# Shaping a minibinder against a Rothia AAA family ATPase

The binder covers a mostly helical surface of an AAA family ATPase from Rothia, together with a neighboring strand and some loops. Hydrophobic side chains lie among charged and polar ones across this patch.

Target sequence, possibly a single domain of the protein: MITLVTGAPASGKSTYVRYHAKPGDVIIDLDKIKEFARGDEKLAARLRTAFENRMHTLTQDVWVVRTLTNPADRELYIRRHHVARVVELRAPGEILHSRARGRGDSQEVHEVIDRWLDQNPEMGSTPER

Starting minibinder, 63 residues long: MSAKEIVKETIELVYGKEGLKKISEEIIDEAAKKLKEEMKKNKDPNYHRYFVMKVVREKLKEQ

A model of the two together, with the target as the first chain:
């Protein structure tokens, strides 16, 4: 089963997966792969494409971590890659920006946070504790 | 999971089952040896997958 964990930068996606994934689960964090492969963009792009195209062939449960700012792109992603469950993480913009600053993230990351919130407005509260 | 199992799983994800068959056991063993040292330094499985493919790509170029 493939679970997509999505949300703005600094929304806690990796922490959520670490807490909920079981031993033997496959964790594919494409943002971390891009970070580790900084300066080798061809390898990063190839790994991202390859993992996403073949993760449905795995027998283990899979957790894929993606920001996916645009909702239409997210919907296409869900259909294209056989995503069975979506977890969307949310936090107030002030918290997201504070976390990003504490991590030393670039101004570009702060702009992605703003765009994510703008494209994914909260239509009403659904408390998750 | 052993370093060798991680190497084979990564290669299979990137190249498929048929692509894995084309990769020599020598390359797999060497990548696993190098990965074992990296696993002491960094526990992130996504780093391991990146590292494996970096090594495998280099070894394939040497052929």
């Amino acid at each position: 089963m493939i679970t997509l964990v999505t949300g703005a930068p600094a929304s806690g996606k990796s922490t959520y997966v670490r807490y909920h994934a079981k031993p033997g689960d496959v964790i594919i964090d494409l943002d971390k792969i891009k970070e580790f492969a900084r300066g080798d963009e061809k390898l990063a792009a190839r790994l991202r494409t390859a993992f996403e195209n073949r993760m449905h062939t795995l027998t283990q449960d899979v957790w894929v971590v993606r920001t996916l700012t645009n909702p239409a792109d997210r919907e296409l992603y869900i259909r294209r890659h056989h995503v069975a469950r979506v977890v969307e993480l949310r936090a107030p913009g002030e918290i997201l920006h504070s976390r990003a600053r504490g991590r030393g993230d670039s101004q570009e990351v702060h702009e992605v946070i703003d765009r994510w919130l703008d494209q994914n407005p909260e239509m009403g509260s659904t408390p998750e504790r | 999971m052993s370093a060798k199992e991680i190497v084979k799983e990564t290669i299979e994800l990137v190249y498929g089952k048929e692509g894995l068959k084309k990769i020599s056991e020598e390359i797999i063993d060497e990548a696993a040896k190098k990965l074992k040292e990296e696993m002491k330094k960094n526990k992130d499985p996504n780093y391991h997958r990146y590292f494996v493919m970096k090594v495998v790509r280099e070894k394939l170029k040497e052929q």

None of these binders has been made or tested, so all structures and binding effects are computed predictions. Each trial makes replacements in the parent sequence, meaning the best binder so far. Residues belong to the binder unless identified as the target's.

## Trial 1: isoleucine in place of Val14, alanine in place of Gly16, leucine in place of Arg49

Under these replacements, predicted affinity moves downward. In the parent, Val14 lies against target Ala50 and Phe51, Gly16 grazes target Arg54, and Arg49 hydrogen-bonds to the backbone of target Ile27. Leucine's side chain cannot make that bond, but the variant has no reliable placement, so the cause stays open.

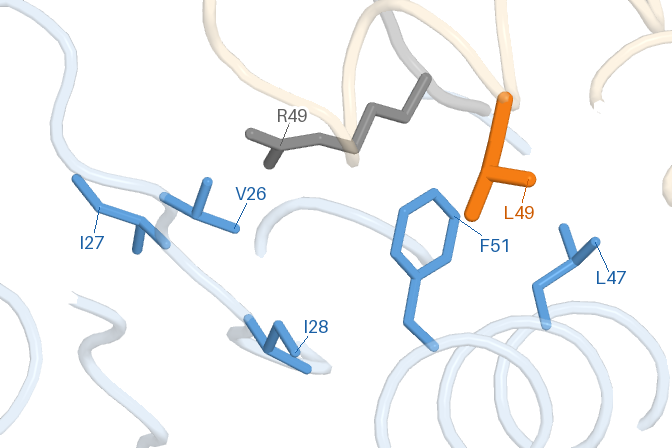
Leucine (orange) in place of Arg49 (gray), with target residues including Ile27, Leu47 and Phe51 in blue. Here and below, any dashes link polar atoms that lie close in one sampled model; a bond that most other predictions lack is treated as absent in the text.

## Trial 2: glycine in place of Glu9, phenylalanine in place of Tyr15, valine in place of Tyr47

Adding these replacements should make binding weaker. The new pose is uncertain. Glycine cannot reproduce Glu9's side-chain chemistry beside its hydrogen-bond partner, target Gln60, and valine offers target Phe36 less surface than Tyr47 does. Tyr15 only brushes the target in this parent.

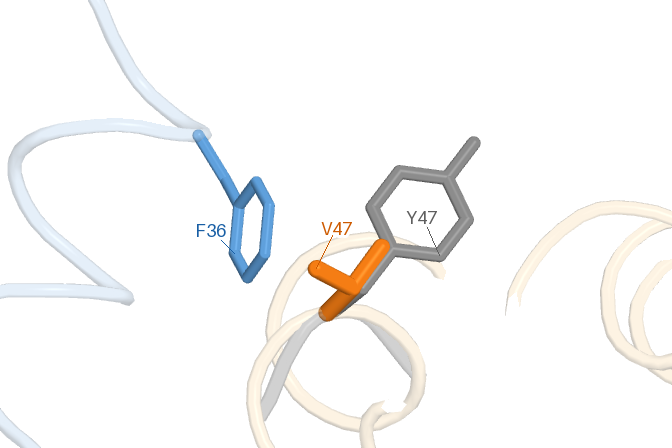
Valine in place of Tyr47, overlaid on the parent pose beside target Phe36.

## Trial 3: phenylalanine in place of Leu13, glutamate in place of Gly16, phenylalanine in place of Asn46

This variant is predicted to be a far better binder than the parent sequence. Asn46, in helix 4, hydrogen-bonds to the backbone of target Asp29, whereas Phe46 nestles among target Ile28, Ile33, Leu47 and Phe51. Phe13 keeps leucine's partners, and Glu16 makes no lasting contact. Elsewhere, Tyr50 gains a hydrogen bond to target Asp40. Burying the Phe46 ring plausibly helps, although its effect is not isolated. All three replacements carry forward.

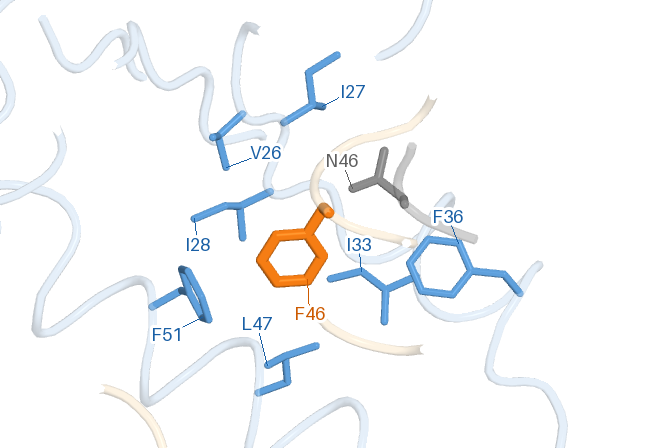
Phenylalanine in place of Asn46, with target Ile28, Ile33, Leu47 and Phe51.

## Trial 4: asparagine in place of Asp44, leucine in place of Pro45, alanine in place of Arg49

Under these replacements, computed affinity moves sharply downward. Neutral Asn44 loses the loop's salt bridge to target Lys32, position 45 trades target Gly24 for Val26 and Phe51, and Ala49 no longer reaches target Leu47. The binder shifts, and Tyr50 loses its bond to target Asp40, so the cost may be spread across the interface.

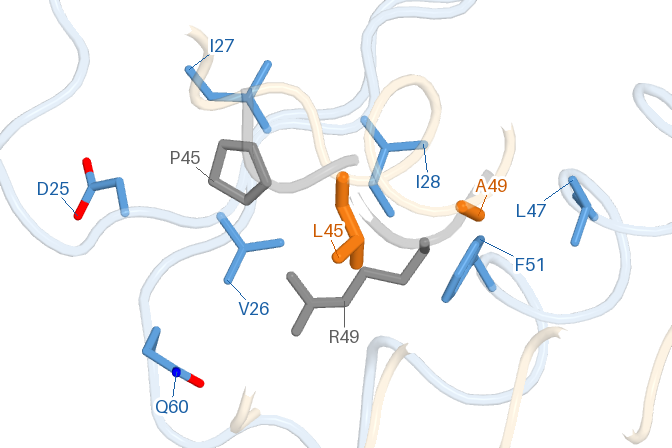
Leucine in place of Pro45 and alanine in place of Arg49, with target Val26, Leu47 and Phe51.

## Trial 5: leucine in place of Arg49, aspartate in place of Tyr50, lysine in place of Arg57

Adding these helix 4 replacements should make binding much weaker. No dependable pose emerges. In the parent, both Tyr50 and Arg57 engage target Asp40, so Asp50 may put like charges together while removing aromatic packing.

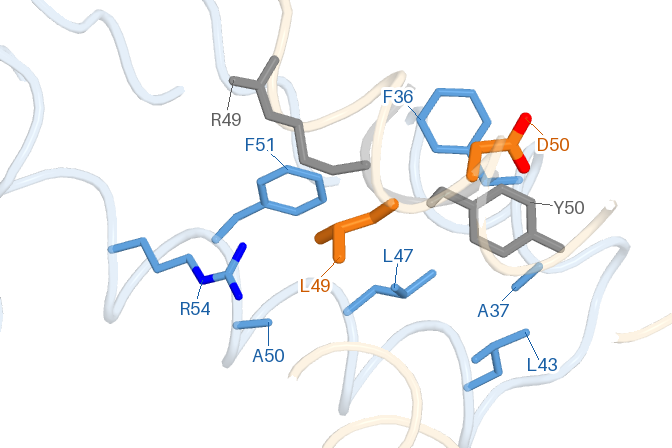
Aspartate in place of Tyr50 and leucine in place of Arg49, with target Phe36, Leu43, Leu47 and Phe51.

## Trial 6: glycine in place of Pro45

The glycine variant is predicted to be a far better binder than the parent sequence. Pro45, at the start of helix 4, rests on target Gly24. Gly45 instead forms a backbone-to-backbone hydrogen bond with target Asp25, and Lys43 gains another with target Gly24. Glycine has the amide hydrogen that proline lacks, and its small size probably lets the chains approach. The replacement carries forward, even though Asp44 loses its salt bridge.

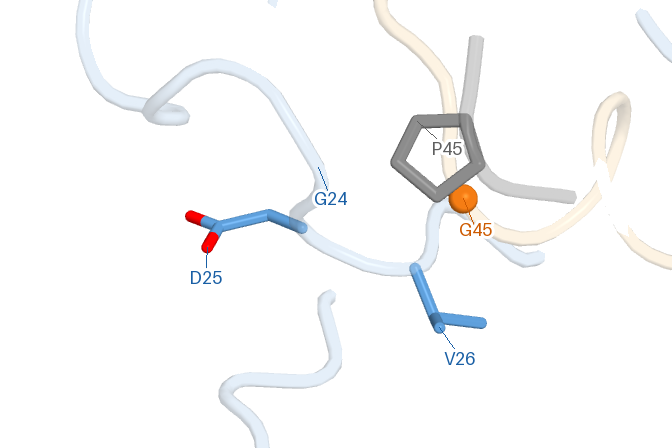
Glycine in place of Pro45, with target Gly24, Asp25 and Val26.

## Trial 7: methionine in place of Glu9

Under this helix 1 replacement, modelled affinity moves downward. Methionine exchanges a hydrogen bond to target Gln60 for packing against target Phe51 and Leu58, while Lys43 loses its hold on the target loop. The added hydrophobic contact apparently does not repay the lost bonds.

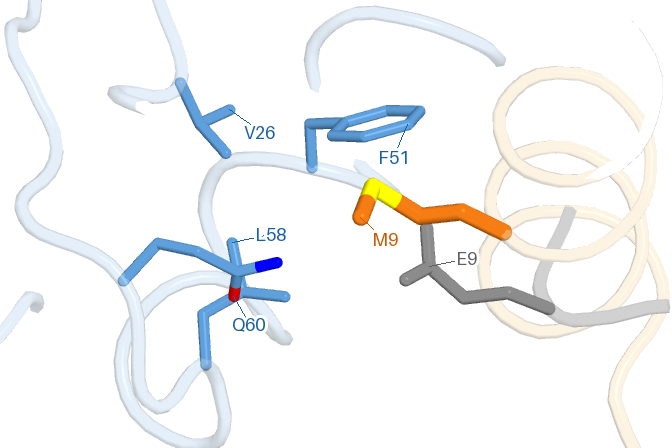
Methionine in place of Glu9, with target Phe51, Leu58 and Gln60.

## Trial 8: glutamine in place of Phe13, tyrosine in place of Lys43, phenylalanine in place of Arg57

Adding these replacements should make binding much weaker. Gln13 gains a hydrogen bond to target Thr57 but stops packing against target Arg54. Tyr43 lets go of the target loop, and Phe57 touches target Leu43 instead of pairing with target Asp40. Any of these losses could contribute.

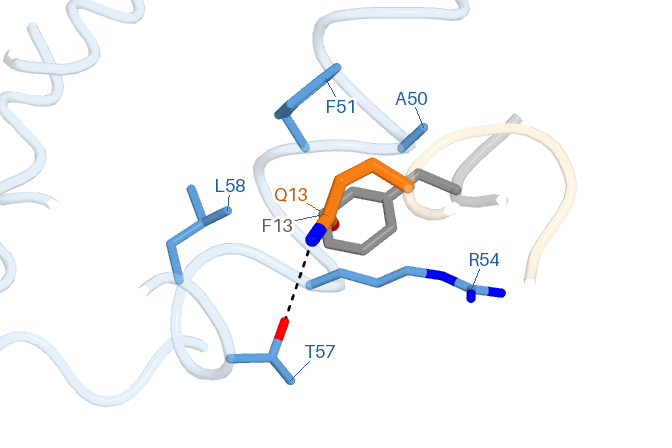
Glutamine in place of Phe13, with target Phe51, Arg54, Thr57 and Leu58.

## Trial 9: aspartate in place of Arg49

The aspartate variant is predicted to be a far worse binder than the parent sequence. Arg49 stretches across target Leu47 and Phe51 and hydrogen-bonds to target Gln60. A short carboxylate probably suits this greasy surface poorly, though there is no trustworthy pose to confirm it.

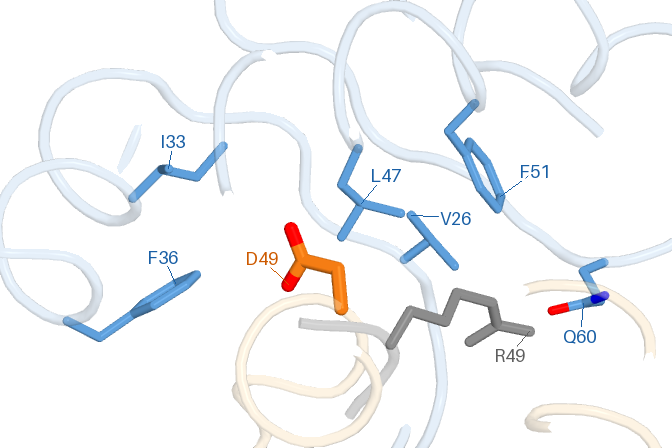
Aspartate in place of Arg49, overlaid on the parent pose with target Leu47, Phe51 and Gln60.

## Trial 10: leucine in place of Tyr15, aspartate in place of Asn42, valine in place of Arg57

Under these replacements, expected affinity falls steeply. The variant's position on the target is unresolved. Valine cannot keep Arg57's salt bridge, and leucine may disturb Tyr15's contact with target Arg46. Asn42, in a loop, has no regular partner to lose.

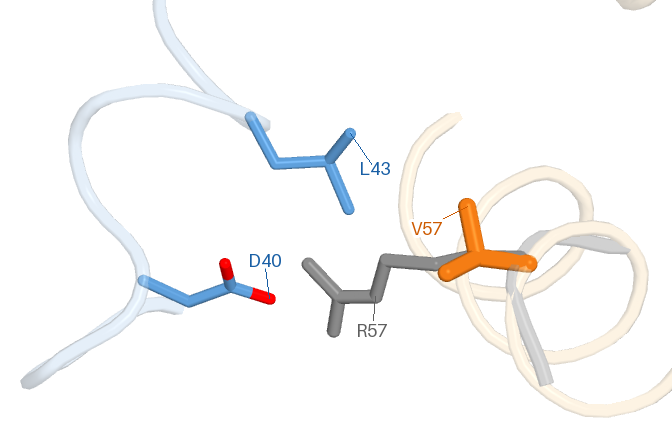
Valine in place of Arg57, overlaid on the parent pose with target Asp40 and Leu43.

## Trial 11: alanine in place of Arg49

Putting alanine here should make binding weaker. It still touches target Leu47 and Phe51 but cannot hydrogen-bond to target Gln60, and Phe46 slips off target Ile28. Arginine may therefore also help seat its neighbors.

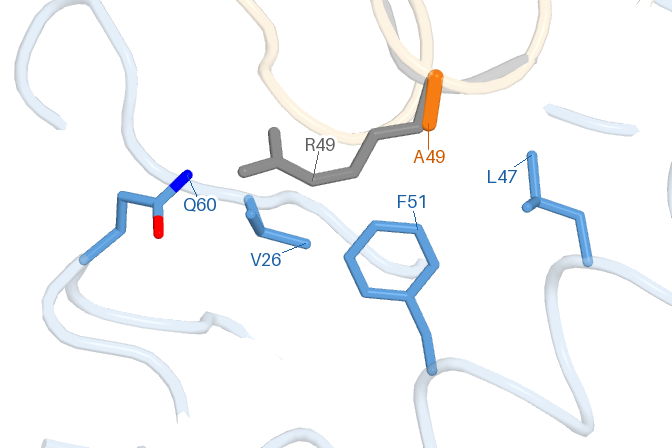
Alanine in place of Arg49, with target Leu47, Phe51 and Gln60.

## Trial 12: tyrosine in place of Arg57

This variant is computed to be a far worse binder than the parent sequence. It cannot be placed reliably, but neutral tyrosine cannot form the salt bridge with target Asp40. As a lone replacement, it suggests that this pairing matters.

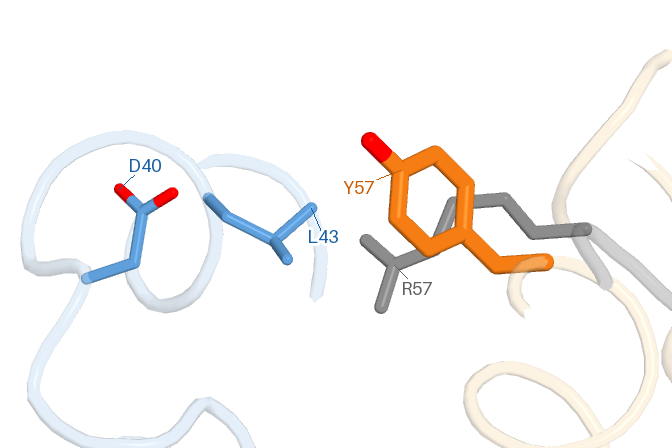
Tyrosine in place of Arg57, with target Asp40 and Leu43.

## Trial 13: methionine in place of Tyr50

Under this replacement, predicted affinity moves far downward. Methionine retains contact with target Phe36, Ala37 and Ala44 but loses target Leu43 and the hydrogen bond to target Asp40. Tyrosine seems to fit because it supplies both a broad ring and a hydroxyl.

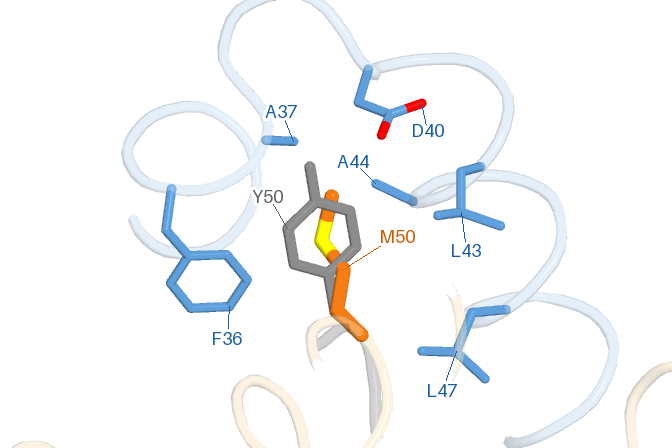
Methionine in place of Tyr50, with target Phe36, Asp40 and Leu43.

## Trial 14: proline in place of Tyr50

Introducing proline should make binding much weaker. No clear pose results. Proline removes the aromatic ring and the hydroxyl that engage the target, and it probably distorts helix 4 as well.

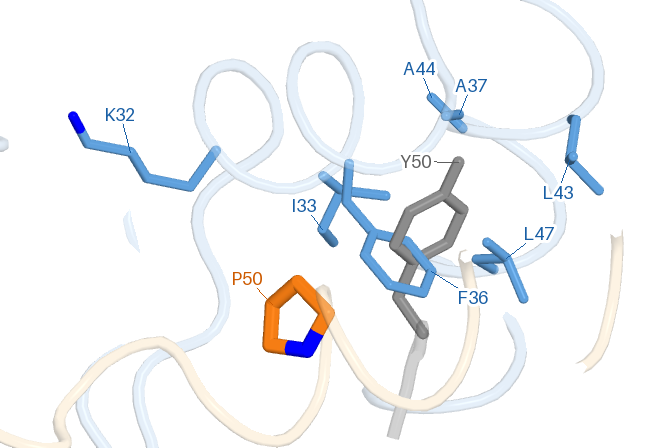
Proline in place of Tyr50, with target Phe36, Ala37 and Leu43.

## Trial 15: tyrosine in place of Arg49

The tyrosine variant is predicted to be a far worse binder than the parent sequence. It keeps arginine's partners, including the bond to target Gln60, so local contacts do not explain the drop. In helix 1, Glu12 loses its backbone hydrogen bond with target Arg54, and Val14 leaves target Arg46. Arginine's charge or flexibility may matter.

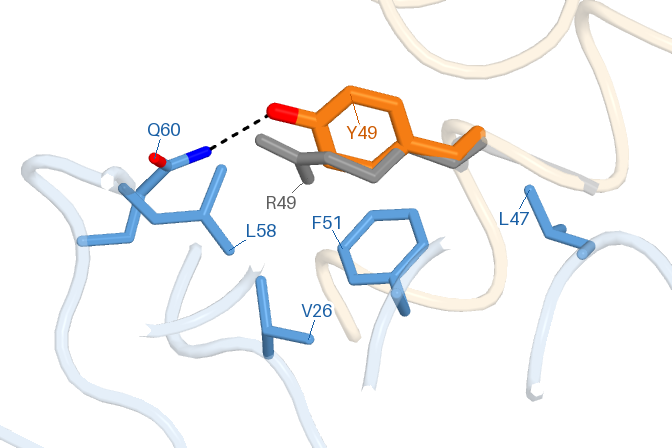
Tyrosine in place of Arg49, with target Leu47, Phe51 and Gln60.

## Trial 16: proline in place of Phe13

Under this replacement, modelled affinity moves downward. Proline still meets target Arg54 but gives up target Phe51 and Leu58, and Glu12's backbone bond disappears. Reduced packing and strain in helix 1 are both plausible causes.

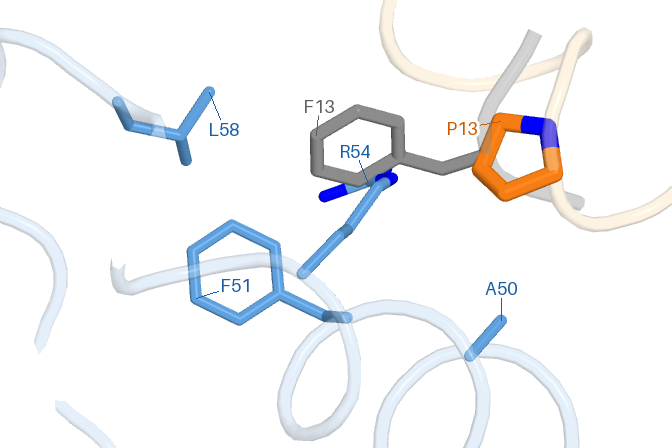
Proline in place of Phe13, with target Phe51, Arg54 and Leu58.

## What this target wants from a binder

The best design overall carries Phe13, Glu16 and Phe46 from trial 3 and Gly45 from trial 6. It is predicted to bind far better than the starting sequence, with a confidently modelled interface.

Final sequence: MSAKEIVKETIEFVYEKEGLKKISEEIIDEAAKKLKEEMKKNKDGFYHRYFVMKVVREKLKEQ

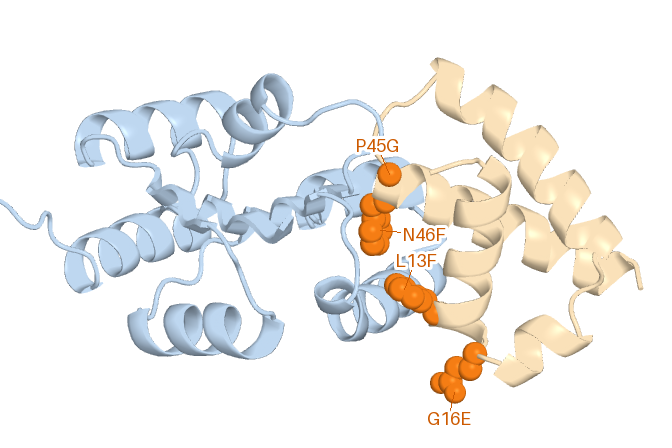
The final complex, with the target pale blue, the binder pale orange and side chains that differ from the start as orange spheres.

The predictions favor a hydrophobic center, with Phe46 against target Ile28, Ile33 and Leu47, and Phe13 against target Phe51 and Leu58, although these rings arrive together and neither earns separate credit. Beside them, glycine suits position 45, where the binder backbone pairs with the target loop.

Around this center, the predictions prefer side chains with specific polar partners: Tyr50 and Arg57 for target Asp40, and Glu9 and Arg49 for target Gln60. They disfavor trading these for purely hydrophobic groups, putting aspartate or tyrosine at position 49 or tyrosine at 57, and placing proline at helical positions 13 and 50.